User: The target is a glutaredoxin domain-containing protein from Acidithiobacillus.

Target sequence: MLTVPETDITIYTTPCCTDCEAIKRYLQELGFQYIEQDASLPGVAEALEKHYGFRSVPLTVIGESFFCGTFAEQKPRIDEALSRREL

Starting nanobody, numbered sequentially along the chain: QVQLQESGGGLVQAGGSLRLSCAASERTLSTLNTGWFRQGPGKEREFAAAISWSGRRTYYADSVKGRFTISRDNDKNTVYLQMNSLKPDDTAVYYCAAARVARRRFRNFEERAAYWGQGTQVTVSS

Folding the sequences together gives this model.
Amino acid sequence: MLTVPETDITIYTTPCCTDCEAIKRYLQELGFQYIEQDASLPGVAEALEKHYGFRSVPLTVIGESFFCGTFAEQKPRIDEALSRREL
Amino acid sequence: QVQLQESGGGLVQAGGSLRLSCAASERTLSTLNTGWFRQGPGKEREFAAAISWSGRRTYYADSVKGRFTISRDNDKNTVYLQMNSLKPDDTAVYYCAAARVARRRFRNFEERAAYWGQGTQVTVSS
């Protein structure tokens, strides 16, 4: 039987963002699909600032939780959010 | 493709201990859920223990709880099964298995496991 991929993850990125690439690679290695939004585009950056009060990337959204900062700073929080799933 | 290699099996007297190792060759186990299954003579393969990719959660079959401990060493890309207080009923081929963290249409870890080792024999004499 086929399952629907879990897609409750969005990451806001910019070009040439090392931490953004690290987060994307990590999620890919774990097998999660995600939606990427380019925060350098007009409209996206403005929406991001209006909603969260800043434009800094990477910003990772999992369900209702969101995390900013470097990959190292985000990883424990990403792991906790994803660990709510049983093996 | 991930290749898993078990080691550490052998012959041990009842009450003894062994430590099994599972190493991966091409992909880090730190992004995979990893577990151990075993198949005794004339029995179906059964779950023994598992550890999540982050190490935050461990799981054990009732038959091994308190005697077996699963752990991981990311620096060595290896998952261990420490087996203490071994009994003749623990005699089996032990298989390492690994699965991606993201859930698919699989019902349990065994069904989701995409990577399996060849197995290592553990024999516990009375």
């Amino acid at each position: 039987m086929l399952t629907v991929p879990e897609t409750d993850i969005t990451i806001y990125t910019t070009p040439c963002c090392t931490d953004c690439e690290a987060i994307k690679r990590y999620l890919q290695e774990l097998g999660f699909q995600y939606i990427e939004q380019d925060a350098s585009l007009p409209g996206v950056a403005e929406a991001l600032e209006k909603h969260y009060g800043f434009r800094s990337v990477p910003l990772t959204v999992i369900g209702e939780s969101f995390f900013c900062g470097t990959f190292a700073e985000q990883k424990p929080r990403i792991d906790e959010a994803l660990s709510r799933r049983e093996l | 493709q991930v290749q898993l290699q078990e080691s550490g099996g052998g012959l041990v007297q009842a009450g003894g201990s062994l430590r099994l190792s599972c190493a991966a060759s091409e992909r880090t186990l730190s992004t995979l859920n990893t577990g151990w299954f075993r198949q005794g003579p004339g029995k179906e393969r059964e779950f023994a223990a598992a550890i999540s990719w982050s190490g935050r959660r461990t799981y054990y079959a009732d038959s091994v709880k308190g005697r077996f401990t699963i752990s991981r060493d990311n620096d060595k890309n290896t998952v261990y099964l420490q087996m203490n207080s071994l009994k003749p009923d623990d005699t089996a081929v032990y298989y390492c298995a690994a699965a991606r963290v993201a859930r698919r249409r699989f019902r349990n870890f065994e069904e989701r496991a995409a990577y399996w080792g060849q197995g290592t024999q553990v024999t516990v004499s009375s």

Advisor: All structures and changes in binding here come from computer predictions of the interface, not from measurements.

User: What happens with valine 101 to proline and alanine 102 to glycine in the nanobody's CDR3?

Advisor: Both original residues hydrogen-bond backbone to backbone with target Leu30. Val101 rests against target Leu30 and Phe32, and Ala102 against Gly31 and Phe32. The pair is predicted to be advantageous and becomes the template. Pro101 keeps the hydrophobic contacts without the hydrogen bond, Gly102 keeps only the bond, and binder Arg56 gains a salt bridge to target Glu80. A rigid proline beside a flexible glycine may suit the loop's shape, though their contributions cannot be separated.

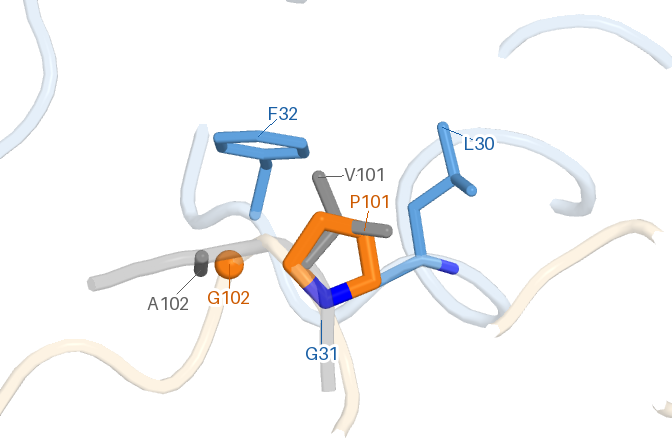
Valine 101 to proline and alanine 102 to glycine near target Leu30, Gly31 and Phe32, with old side chains gray, new ones orange and target residues blue. In every panel, a dashed line is a polar contact in that particular model; the discussion ignores those that don't recur across predictions.

User: How about proline 101 to arginine, arginine 104 to lysine, arginine 107 to serine and phenylalanine 109 to leucine?

Advisor: Pro101 touches target Leu30 and Phe32, and Arg104 bonds to target Glu86's backbone. The other two have no consistent contact. This round scores far below the template and yields no reliable binding arrangement. Placing a charge against a hydrophobic patch is one possible cause.

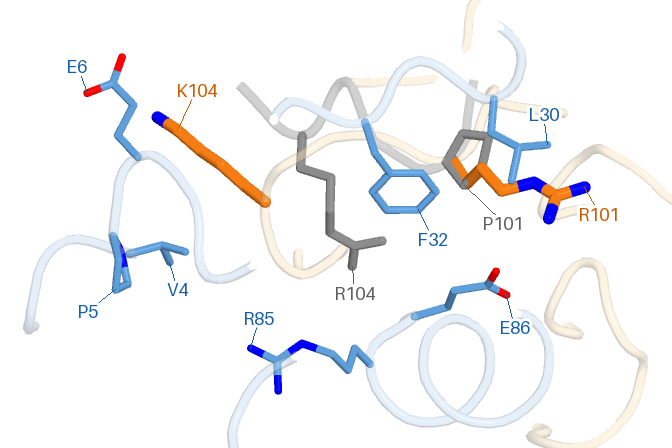
Proline 101 to arginine and arginine 104 to lysine, with target Leu30, Phe32, Arg85 and Glu86.

User: And arginine 56 to tyrosine, in CDR2?

Advisor: Arg56 lies along target Asp79, Glu80 and Ser83, with a salt bridge to Glu80 and a hydrogen bond to Pro76's backbone. The mutation is predicted to be tolerated, scoring level with the template, which stays. Tyrosine covers the same helix residues without either polar link, suggesting that charge is dispensable here.

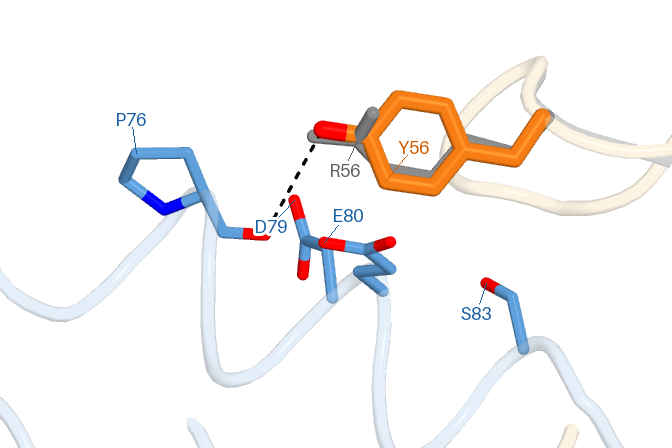
Arginine 56 to tyrosine beside target Pro76, Asp79, Glu80 and Ser83.

User: What about tryptophan 53 to tyrosine with serine 54 to leucine?

Advisor: In CDR2, Trp53 nestles among target Leu30, Asp79, Leu82 and Ser83, hydrogen-bonding to Tyr26 and Asp79. Ser54 touches target Asp79 and bonds to Ser83. The pair is predicted to be damaging. Tyr53 touches only target Leu30 and Glu86, Leu54 keeps its neighbours but cannot make the side-chain bond, and binder Arg56 and Arg57 lose their bonds to the target backbone. Either mutation could be unseating the loop.

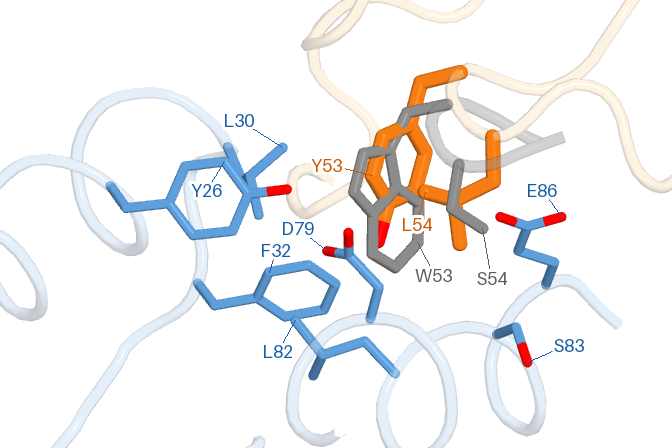
Tryptophan 53 to tyrosine and serine 54 to leucine, with target Tyr26, Leu30, Asp79, Leu82, Ser83 and Glu86.

User: Glycine 102 to threonine with arginine 107 to methionine?

Advisor: Gly102 makes the backbone bond to target Leu30, while Arg107 has no lasting contact. These score far below the template, and the complex cannot be placed with confidence. A branched side chain at 102 may strain the loop, although the methionine could also contribute.

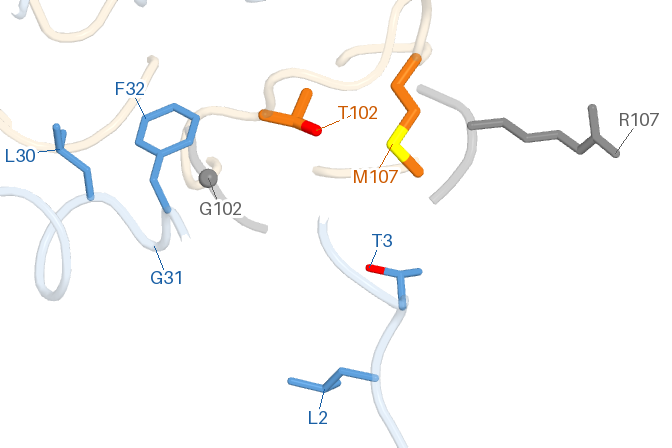
Glycine 102 to threonine and arginine 107 to methionine, with target Leu2, Thr3, Leu30, Gly31 and Phe32.

User: What does tryptophan 53 to phenylalanine do?

Advisor: Trp53 sits by target Leu30 and Leu82 and bonds to Tyr26 and Asp79. The swap is predicted to be neutral, so the template stands. Phe53 still meets target Leu30, Asp79 and Leu82 but makes no hydrogen bonds, and binder Arg57 approaches the similarly charged target Arg84. Hydrophobic contact probably matters more here than the indole's bonding.

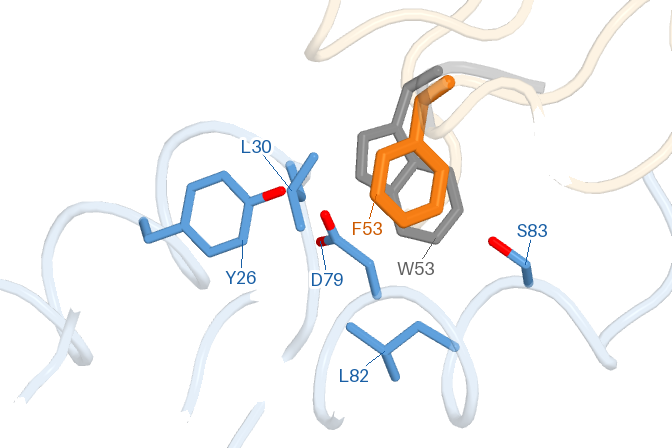
Tryptophan 53 to phenylalanine among target Tyr26, Leu30, Asp79, Leu82 and Ser83.

User: Now tryptophan 53 to histidine, arginine 100 to lysine, arginine 104 to asparagine and arginine 107 to valine?

Advisor: Trp53 occupies the target's leucine patch, Arg100 grazes target Gln28 through Gly31, Arg104 bonds to target Glu86's backbone, and Arg107 has no regular partner. The combination is predicted to be severely damaging, leaving no dependable complex. Histidine may be too polar for that patch, but any of the mutations could be responsible.

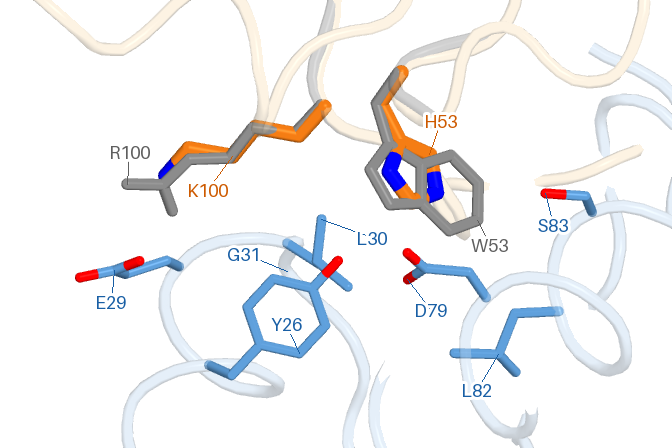
Tryptophan 53 to histidine and arginine 100 to lysine, overlaid on the template's pose near target Tyr26, Glu29, Leu30 and Leu82.

User: Threonine 31 to tyrosine, in CDR1?

Advisor: Thr31 leans on target Glu29 and Leu30. Tyrosine scores level with the template and is not kept. It also reaches target Tyr26, and binder Arg57 gains a salt bridge to target Glu80. The contacts do not explain why these additions bring no gain.

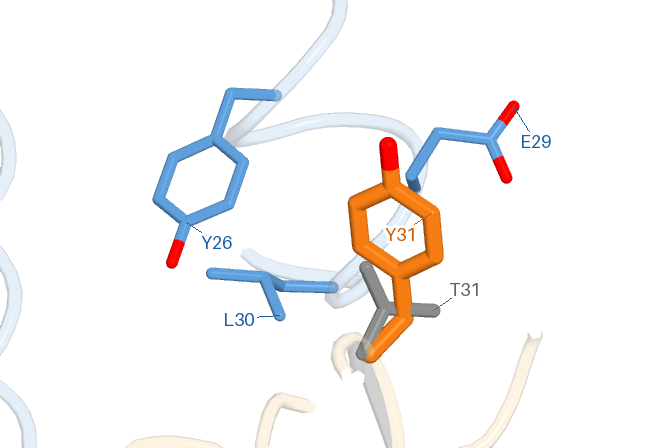
Threonine 31 to tyrosine beside target Tyr26, Glu29 and Leu30.

User: Proline 101 to glycine with asparagine 108 to arginine?

Advisor: Pro101 covers target Leu30 and Phe32, whereas Asn108 has no stable contact. A large drop below the template is predicted, with no trustworthy placement. Glycine removes the hydrophobic ring and may leave the loop too flexible, though the arginine's effect is unknown.

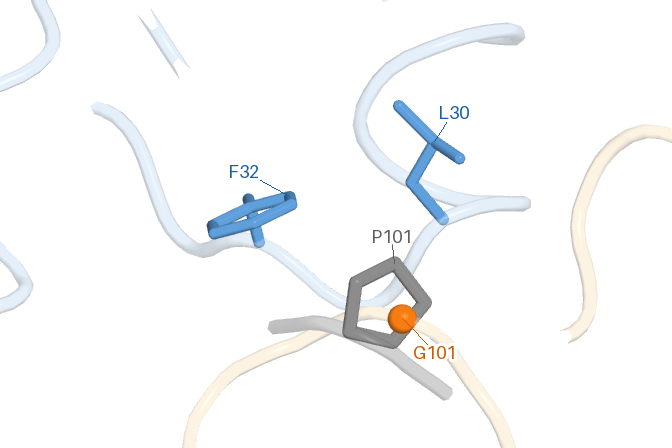
Proline 101 to glycine near target Leu30 and Phe32.

User: And glycine 102 to valine alone?

Advisor: Gly102 offers just its backbone bond to target Leu30. Valine is predicted to be damaging. Yet it keeps that bond and touches target Gly31 and Phe32, while binder Arg103 gains contact with target Arg85 and bonds to the backbones of Arg85 and Glu86. The contacts do not account for the loss, but strain from a branched side chain would fit both this and the threonine round.

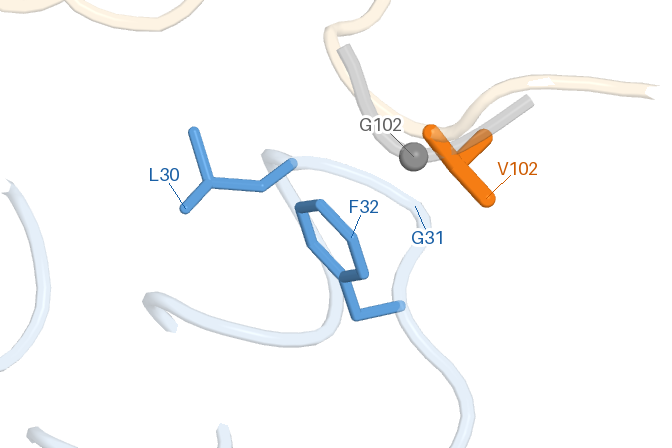
Glycine 102 to valine beside target Leu30, Gly31 and Phe32.

User: Phenylalanine 106 to valine?

Advisor: This CDR3 residue has no persistent contact with the target. The mutation is predicted to be tolerated, with no gain, and the template is unchanged. Valine finds no partner either, so the position probably contributes little.

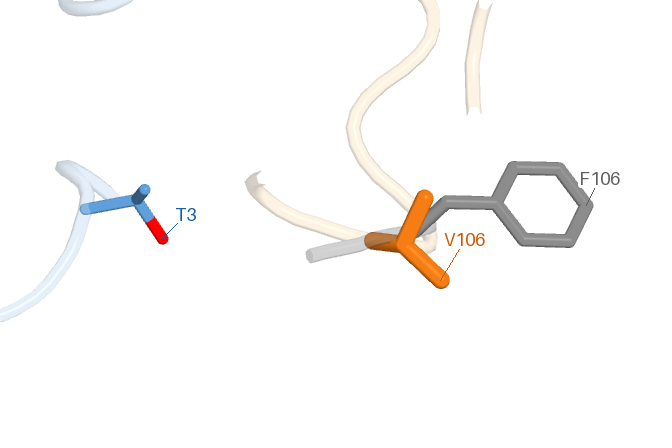
Phenylalanine 106 to valine, with target Thr3.

User: What about tryptophan 53 to phenylalanine, arginine 56 to tyrosine, tyrosine 59 to lysine and arginine 100 to glutamine together?

Advisor: Trp53 sits at the target's leucine patch, Arg56 pairs with target Glu80, Tyr59 rests on target Leu87, and Arg100 only skims target Gln28 through Gly31. This set scores above the template and replaces it. Phe53 and Tyr56 keep the packing without the polar links. Lys59 forms a salt bridge with target Glu86, while Gln100 bonds to target Glu29's backbone and meets Leu30 and Gly31. Binder Thr31 reaches target Tyr26, and binder Arg57 bonds to target Arg84's backbone. Since the first two mutations are neutral alone, Lys59 or Gln100 may supply the gain, but neither is isolated.

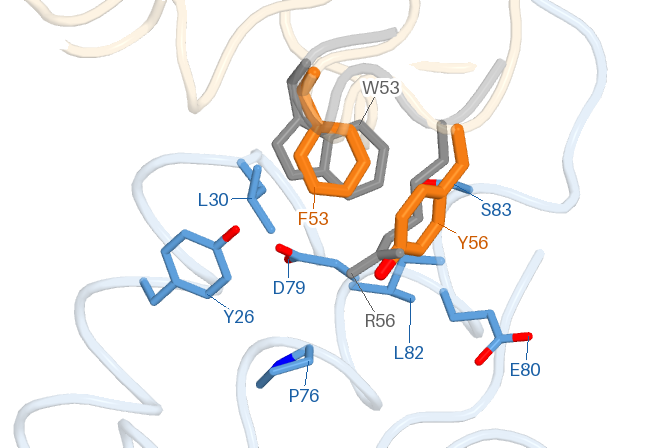
Tryptophan 53 to phenylalanine and arginine 56 to tyrosine, with target Leu30, Asp79, Glu80, Leu82 and Ser83.

User: Serine 52 to tyrosine, phenylalanine 53 to leucine, proline 101 to histidine and arginine 112 to histidine?

Advisor: Phe53 and Pro101 both press against target Leu30 and its hydrophobic neighbours. Ser52 brushes target Ser83 and Leu87, and Arg112 brushes target Glu86 and Leu87. The result scores far below the template, with no credible docking. Altering both hydrophobic anchors at once is a plausible cause.

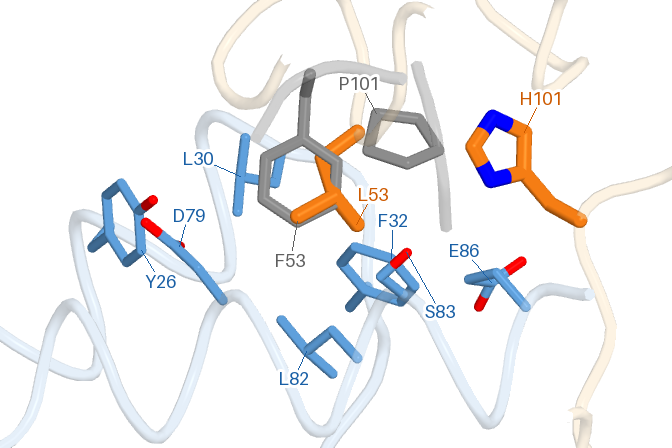
Phenylalanine 53 to leucine and proline 101 to histidine, with target Tyr26, Leu30, Phe32 and Leu82.

User: How does threonine 31 to tyrosine fare on this template?

Advisor: Thr31 now touches target Tyr26, Glu29 and Leu30. The mutation is predicted to be neutral and is not adopted. Tyrosine meets the same residues, while binder Arg57 loses its bond to target Arg84. There seems to be room for a ring but no reward for one.

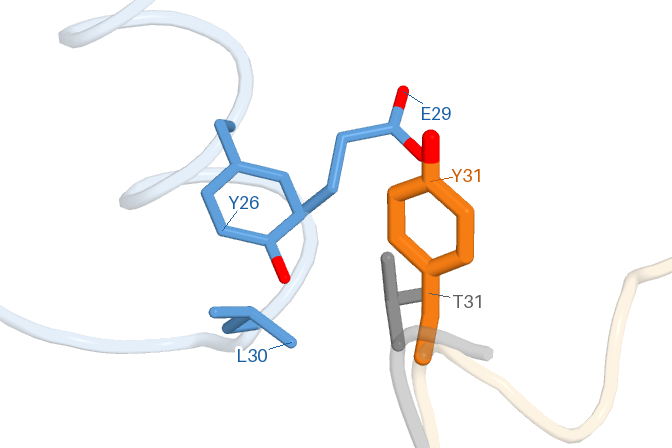
Threonine 31 to tyrosine near target Tyr26, Glu29 and Leu30.

User: Asparagine 33 to glycine with lysine 59 to glutamine?

Advisor: Asn33, in CDR1, contacts target Leu87, and Lys59 pairs with target Glu86. Together the mutations score below the template. The salt bridge disappears, and Gln59 only grazes target Leu87. The backbones of binder Gly33 and Phe53 now bond to target Glu86, but binder Arg57 and Arg104 lose their bonds to the target's tail. Losing the charge pair may matter, though the glycine could also drive this rearrangement.

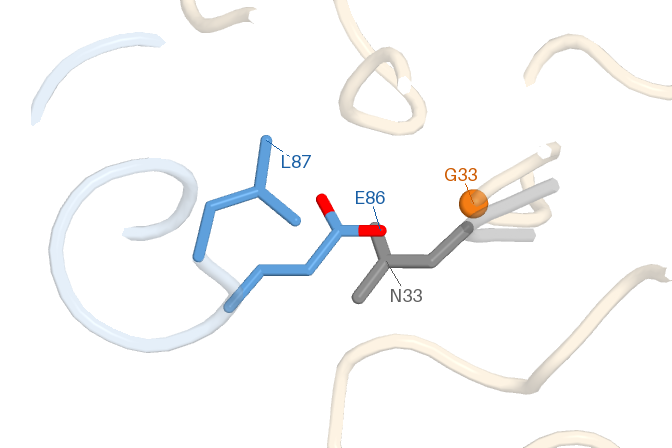
Asparagine 33 to glycine beside target Glu86 and Leu87.

User: Tyrosine 56 to leucine?

Advisor: Tyr56 lies across target Asp79, Glu80 and Ser83. Leucine is predicted to be advantageous and joins the template. It touches only target Glu80 and Ser83, so added contact does not explain the gain. A compact aliphatic side chain may fit this helix surface more easily than arginine or tyrosine.

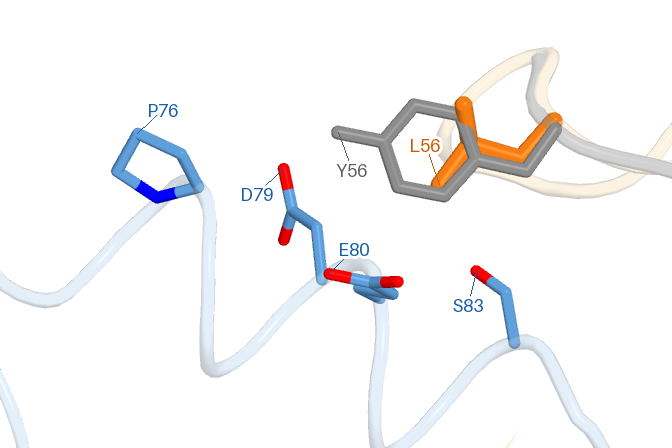
Tyrosine 56 to leucine near target Pro76, Asp79, Glu80 and Ser83.

User: Isoleucine 51 to proline, serine 52 to glycine, leucine 56 to phenylalanine and phenylalanine 109 to methionine?

Advisor: Leu56 rests on target Glu80 and Ser83. The others lightly touch target Leu87, with Ser52 also near Ser83. The set is predicted to be highly damaging, and no convincing complex emerges. Proline followed by glycine may distort the strand entering CDR2, though no single cause is established.

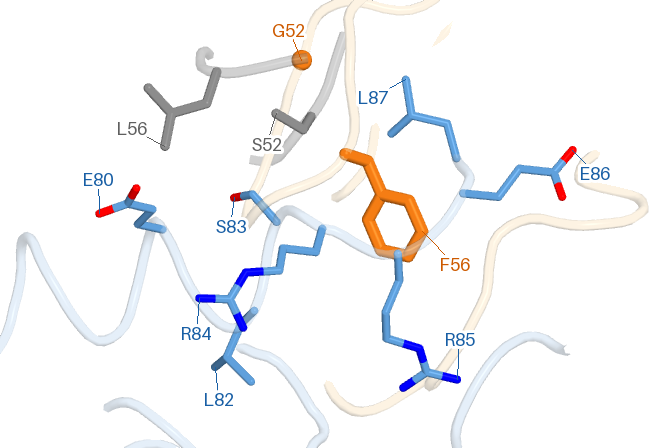
Leucine 56 to phenylalanine and serine 52 to glycine, overlaid on the template's pose near target Glu80, Ser83 and Leu87.

User: Which design is best overall, and what does this target want?

Advisor: The best carries Phe53, Leu56, Lys59, Gln100, Pro101 and Gly102. It scores far above the starting nanobody, with a confidently predicted interface.

Final sequence: QVQLQESGGGLVQAGGSLRLSCAASERTLSTLNTGWFRQGPGKEREFAAAISFSGLRTKYADSVKGRFTISRDNDKNTVYLQMNSLKPDDTAVYYCAAAQPGRRRFRNFEERAAYWGQGTQVTVSS

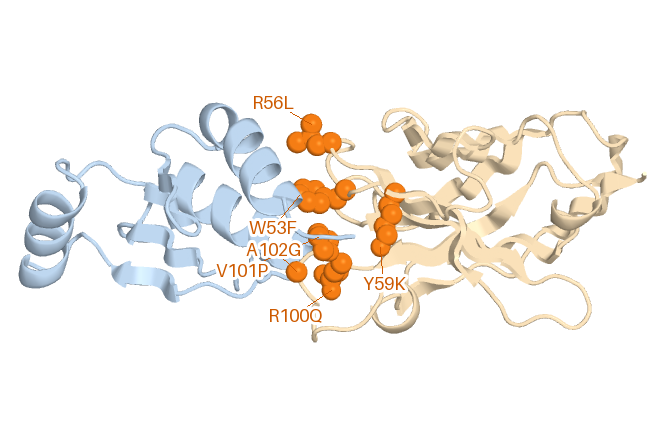
The final complex, with the target pale blue, the binder pale orange and side chains that differ from the start as orange spheres.

The predictions favor hydrophobic cover around target Leu30: phenylalanine or tryptophan at binder position 53, facing target Leu82, and proline at 101, facing target Phe32. Glycine is preferred at 102, where the backbone bonds to target Leu30. Along the target's last helix, leucine at 56 beats tyrosine, and Ser54 bonds to target Ser83.

Polar contacts frame this core in the best model. Binder Lys59 pairs with target Glu86, binder Arg27 and Gln100 bond to target Glu29's backbone, and binder Arg57, Arg104 and Arg112 hold the backbone of the target's tail. Positions 31 and 106 accept the substitutions tried without benefit.

The predictions argue against branched side chains at 102. Less certainly, because those mutations come in groups, they disfavor replacing Pro101, putting tyrosine, histidine or leucine at 53, and giving up Ser54 or Lys59.